The surface covered by the nanobody lay across the helices and loops of an ankyrin repeat domain-containing protein from Actinomycetes. It mixed acidic side chains with methionines, histidines and aromatic rings, and so offered both polar partners and nonpolar patches.

The target sequence was: MENTWTPAHQAVEDEDAKTLARLLANGVDPDEVCHNMTLLTHAIDMEGDGALQSGSPLSVHTTAVLLAFGADPQLADPGGHTPLDLALSYGHNLATRLLQQHINAEDAPTQARG

The starting nanobody sequence was: QVQLQESGGGLVQPGGSLRLSCAASGRTFSTDYMSWFRQAPGKEREFVAVARPGNIPSFYADSVQGRFTVSRDDAKNTVYLQMNSLKPEDTAVYYCAIGKSFSPGSPRDYWGQGTQVTVSS

In silico complex, binder last:
Amino acid sequence: MENTWTPAHQAVEDEDAKTLARLLANGVDPDEVCHNMTLLTHAIDMEGDGALQSGSPLSVHTTAVLLAFGADPQLADPGGHTPLDLALSYGHNLATRLLQQHINAEDAPTQARG
Amino acid sequence: QVQLQESGGGLVQPGGSLRLSCAASGRTFSTDYMSWFRQAPGKEREFVAVARPGNIPSFYADSVQGRFTVSRDDAKNTVYLQMNSLKPEDTAVYYCAIGKSFSPGSPRDYWGQGTQVTVSS
């Protein structure tokens, strides 16, 4: 069979912020890794891809939910790409702004994820 | 009308290298995701790598990270897979695929016929 997402990663793949929020509220780790993606890098990829493929306005919904539930805005995926690297690569200005705000709210670059 | 043709497979010793190519025709794919999958005998097809459009970084399965490099030449409508430090477990039929999602689990719109890679001493 093809690769299978966890429920939270499937909610990101489906751009289903309501289901994602429910899962996070029920204790899913906001920094969960599946298929070499964190939830946050997966969300930014889906939002950037959607705009690239459809020409639709950029969405920030799943990224915002993850950050609100404490996803580490600086945690690189296993391939070494940070959420900010990806947001900049896509030109995802809303995600870039949200990430910067959460990074600035942390005390130092070495602060552990929350 | 879209056709994908892989080439470059073959027999190679462990530790060796191969470069696969996949030429696409029928339309341009400059905004599409160009991926490699592989299937060993008796196993499910698995994601290997994706070359994403523009400057978006390529993405790799954990089992090949650091050994394989995917790249694309949009002018030639072609995706490449450079495979270094090959291991017997890399033995599989390698397929190129093109789709509108980067995701390893998402369906692809187009598939090639496959090219055999065999890593054996």

Residues were numbered sequentially along each chain, without an antibody numbering scheme. At the outset, the binder's CDR1 met target D49 and Q53. In CDR2, R52 formed a salt bridge with target D45, while I56, P57 and F59 covered a stretch running from target Y90 to N36. CDR3 reached target W5, E13, M37, D45 and Q53. All structures and all changes in binding were predicted computationally, and none was confirmed by measurement. Each mutant was built on the current lead, initially the starting design, and compared with it.

F102L with S103H, in the binder's CDR3, left the predicted hold on the target looser. F102 had rested against target M37 and D45, and S103 had hydrogen-bonded to target E13. The mutant could not be placed with confidence, so neither mutation could be singled out, and both were dropped.

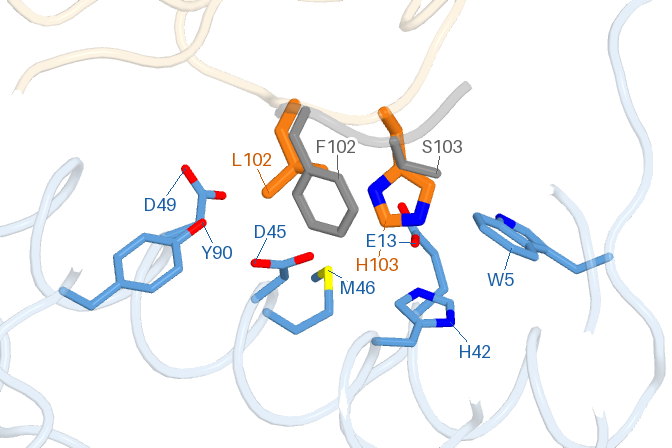
F102L and S103H are overlaid on the earlier pose near target E13, D45 and M46, with old side chains gray, new ones orange and target residues blue. The close-ups each come from a single predicted structure, whose polar contacts are dashed; a bond that most other predictions lack is treated as absent in the text.

I56M, in CDR2, merited attention because it impaired predicted binding. The isoleucine had lain against target S89 and Y90, and no reliable pose emerged with methionine. A compact, branched side chain may have suited this patch better than a longer, flexible one. Isoleucine was retained.

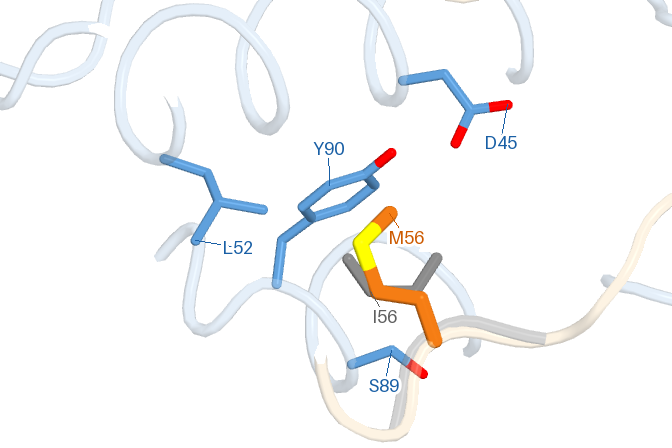
I56M is overlaid on the earlier pose beside target S89 and Y90.

When G105Y and S106G were applied to CDR3, contact with the target was predicted to strengthen. G105 had only grazed the target's N-terminal residues, whereas tyrosine lay against target N3, W5 and H35 and hydrogen-bonded to H35. Position 106 gave up its hydrogen bond to target E13. The new ring plausibly filled space that glycine had left empty, although the two mutations were not separated. This mutant became the current lead.

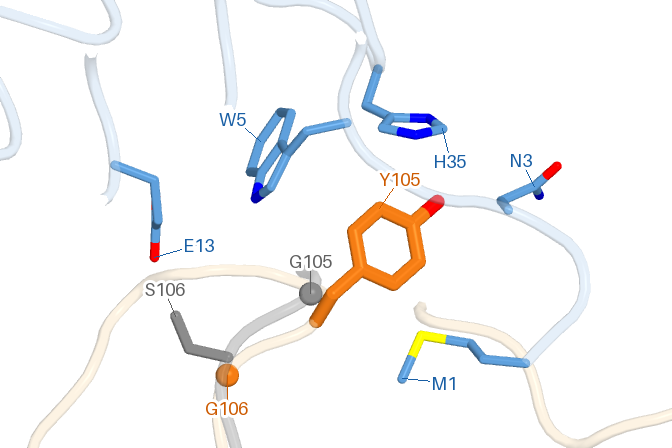
G105Y and S106G are shown with target N3, W5, E13 and H35.

The modelled grip of the mutant carrying Y33S in CDR1 and S103H in CDR3 tightened greatly. Y33 had bonded to and leaned on target D49, and serine made no lasting contact. H103 kept the hydrogen bond to target E13, added one to D45, and nestled against E13, M37, M46 and D49. An imidazole can both donate hydrogen bonds and cover nonpolar surface, which probably suited this mixed site. Binder F102 moved from target M37 and D45 to L52 and Y90, while binder Y105 gained M37 and P104 lost W5. S103H had fared poorly alongside F102L, so its context evidently mattered. Both mutations entered the lead.

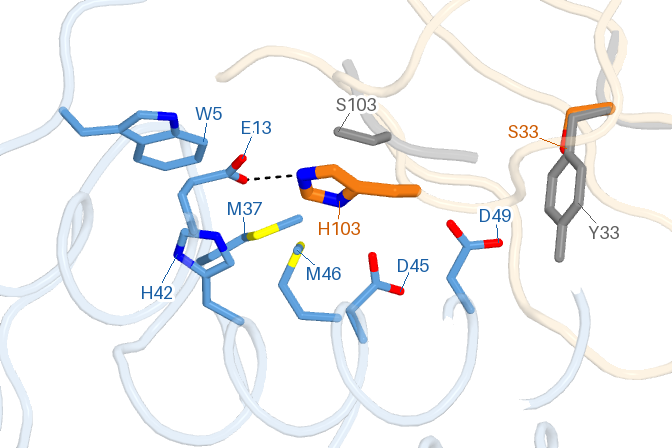
Y33S and S103H are shown near target E13, M37, D45, M46 and D49, with the old binder overlaid on the new pose.

With S101N and Y105S included in CDR3, the binder was expected to underperform the current lead. S101 had hydrogen-bonded to target D49, which asparagine only brushed. Serine at 105 found a hydrogen bond to target E13 but gave up the ring's contact with N3, W5, H35 and M37. New bonds from binder R52 to target Y90 and from the H103 backbone to target D49 apparently did not compensate, and the lead was unchanged.

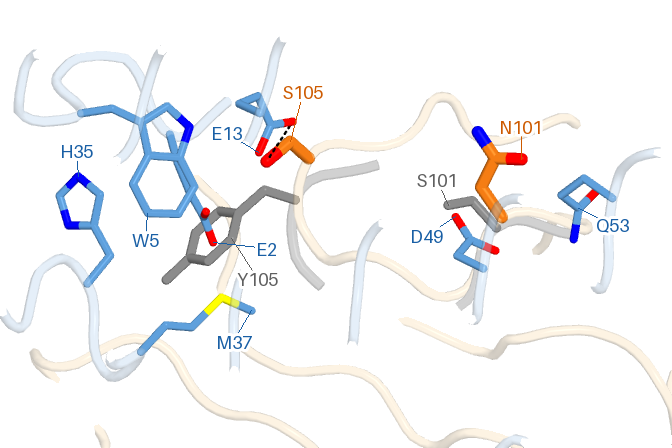
S101N and Y105S are shown with target W5, E13, H35, M37 and D49.

S101P with F102R left the predicted hold far looser. Proline, lacking a hydroxyl, lost the bond to target D49. Arginine formed a salt bridge with D49, but the backbone bond from position 102 to that residue disappeared, as did the contacts with target L52 and Y90. Binder K100 also lost its backbone bond to target Q53. An added charge pair therefore seemed a poor exchange for the loop's existing fit, and the pair was discarded.

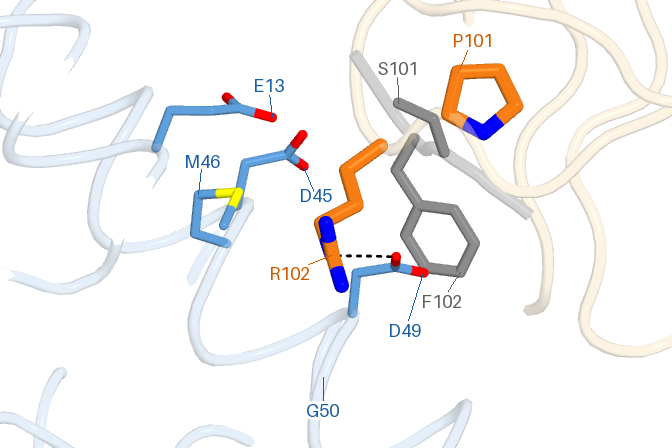
S101P and F102R are shown near target D45, M46 and D49, with the old binder overlaid on the new pose.

P57Y with F59S, in CDR2, was notable for severely impairing computed binding. P57 had sat against target H81, and F59 against target N36 and M37. No dependable pose was obtained. Losing either the proline's rigidity or the phenyl ring's coverage could have been responsible, and neither mutation was kept.

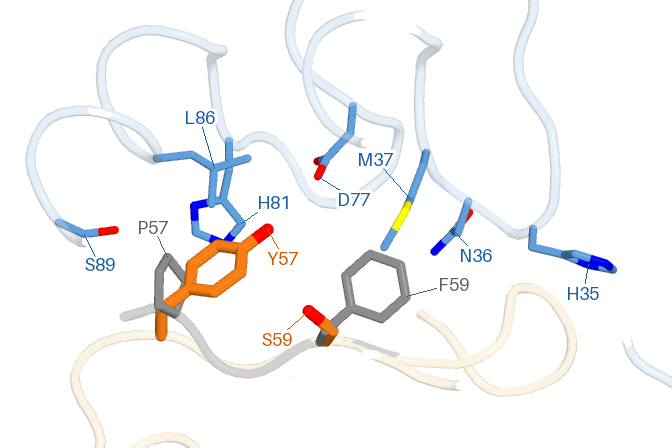
P57Y and F59S are overlaid on the earlier pose near target N36, M37 and H81.

When S101D and P104M were applied to CDR3, predicted contact weakened sharply. In the lead, S101 bonded to target D49 and P104 touched target M37. Aspartate would have brought like charges together, and methionine might have relaxed the loop, but the mutant's placement was too uncertain to test either idea. The lead stood.

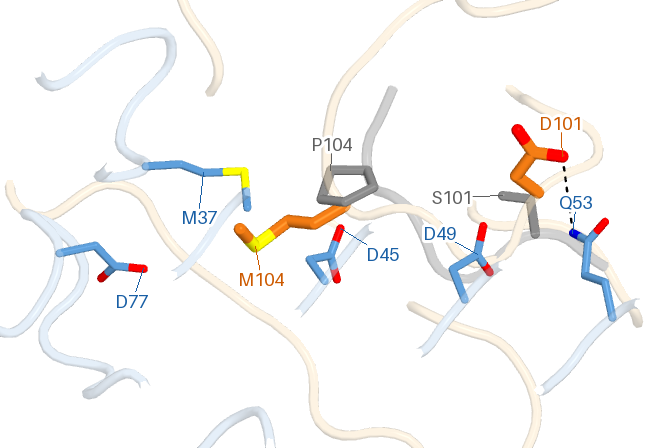
S101D and P104M are shown with target M37, D45 and D49.

The modelled grip of the P57N and S101M mutant loosened greatly. The mutations replaced the CDR2 proline next to target H81 and the CDR3 hydroxyl bonded to target D49, a role methionine could not fill. Without a trustworthy pose the loss could not be apportioned, and both were set aside.

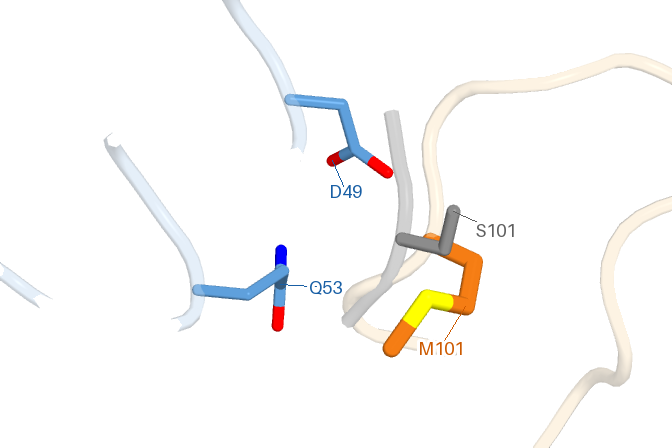
S101M is overlaid on the earlier pose beside target D49 and Q53.

With S101G and Y105F included, the binder was predicted to fall behind the current lead. Glycine lost the hydrogen bond to target D49. Phenylalanine still covered target W5, H35 and M37 but no longer reached N3. The ring thus preserved most of the tyrosine's contacts, and the deficit could have arisen at either position. Neither mutation was adopted.

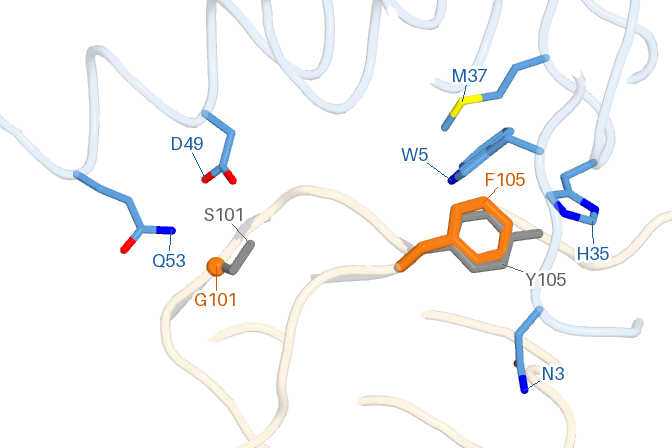
S101G and Y105F are shown with target N3, W5, H35, M37 and D49.

S101G with H103S left the computed hold much looser. Glycine again scarcely reached target D49, and serine at 103 lost the histidine's bonds to target E13 and D45 along with its close fit among the surrounding residues. Binder I56 also slipped from target S89, and binder Y105 from target M37. The mutant was rejected.

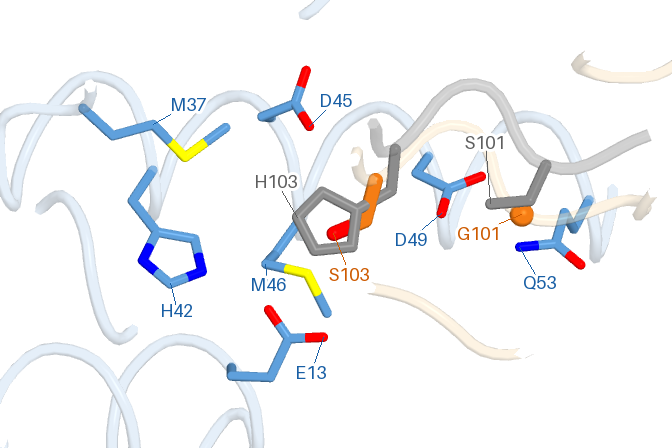
S101G and H103S are shown with target E13, M37, D45, M46 and D49.

H103S alone was informative because it impaired predicted binding, though less than it had with S101G. Serine made only glancing contact with target D45, M46 and D49, and binder Y105 again lost target M37. This reversion isolated a contribution from the histidine, probably through its reach and bulk, and the milder loss suggested that S101 contributed too. H103 stayed.

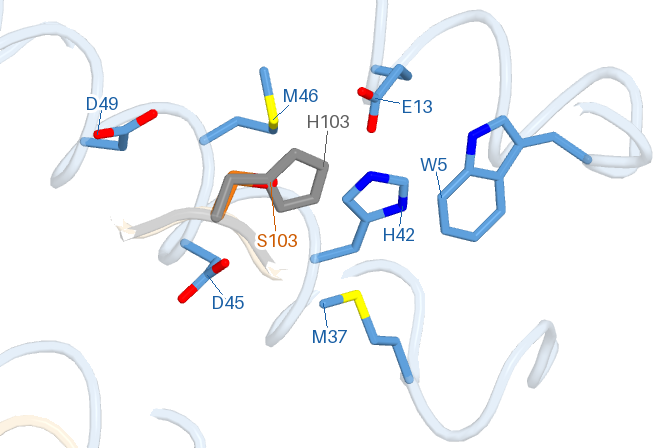
H103S is shown among target E13, M37, D45, M46 and D49.

When P104T and Y105I were applied, contact was expected to weaken drastically. The binder's proline and tyrosine had together covered target M37, with the tyrosine extending to N3, W5 and H35. The complex could not be modelled reliably. Two beta-branched residues may have reproduced neither the turn nor the flat aromatic face, and the lead was kept.

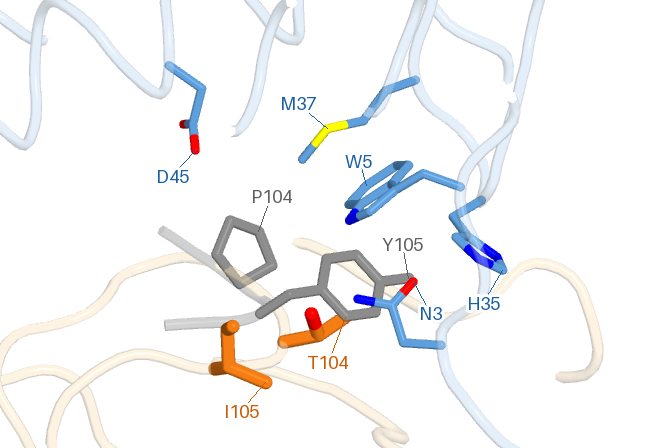
P104T and Y105I are overlaid on the earlier pose near target W5, H35 and M37.

The predicted grip of the F102M mutant tightened. Methionine preserved the backbone bond to target D49 and the contact with target Y90, and traded contact with L52 for a closer fit against D49. In the binder's framework, F37 newly touched target M1, and R45 formed a backbone-to-backbone hydrogen bond with target E2. A flexible, uncharged side chain may have let the binder settle differently, though the local contacts alone did not explain the gain. This mutant became the current lead.

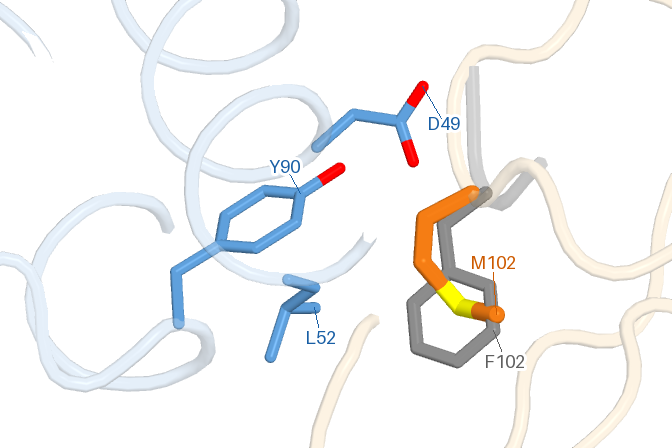
F102M is shown with target D49, L52 and Y90.

With R52S and S58V included in CDR2, the binder was predicted to trail the current lead by a wide margin. R52 had formed the salt bridge with target D45, whereas S58 had hardly met target H81. Loss of the salt bridge was the likelier cause, but no credible pose or single mutant established this. Both mutations were dropped.

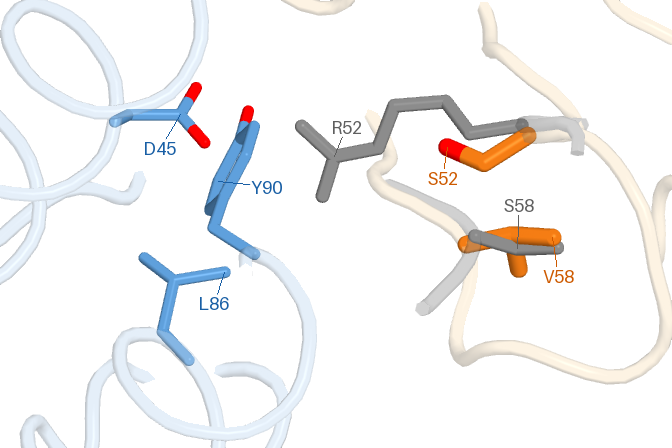
R52S and S58V are overlaid on the earlier pose near target D45, L86 and Y90.

S101F with P104Y left the modelled hold far looser. Large rings replaced the small binder residues that had bonded to target D49 and touched target M37. Crowding was a possible cause, but the pose was too uncertain to show it, and the lead was unchanged.

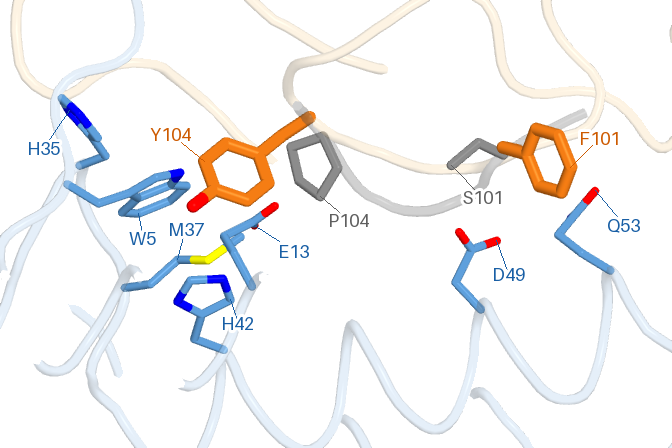
S101F and P104Y are overlaid on the earlier pose near target M37, D49 and Q53.

The best design overall carried Y33S, F102M, S103H, G105Y and S106G. It had a confidently modelled interface and was predicted to bind far better than the starting nanobody.

Its sequence was: QVQLQESGGGLVQPGGSLRLSCAASGRTFSTDSMSWFRQAPGKEREFVAVARPGNIPSFYADSVQGRFTVSRDDAKNTVYLQMNSLKPEDTAVYYCAIGKSMHPYGPRDYWGQGTQVTVSS

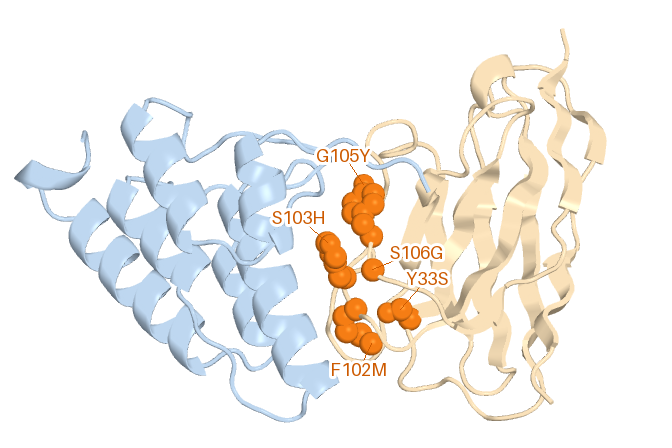
The final complex is shown with the target pale blue, the binder pale orange and the side chains that differ from the start as orange spheres.

Taken together, the predictions favored a binder whose CDR3 combined hydrogen bonding with close packing. Single mutations supported histidine over serine at 103, among target E13, M37, M46 and D49, and methionine over phenylalanine at 102, against target D49 and Y90. They also supported isoleucine over methionine at CDR2 position 56, beside target S89 and Y90. Paired mutations pointed less directly to a small hydroxyl at 101 for target D49, proline at 104 beside target M37, and an aromatic ring at 105 over target W5 and H35. The favored CDR2 kept the positive charge of R52 facing target D45, P57 against target H81, and the ring of F59 on target N36 and M37. The predictions argued against replacing S101 or either proline, removing the ring at 105 or the charge at 52, and accepting a new salt bridge at 102 at the cost of existing backbone bonds and packing.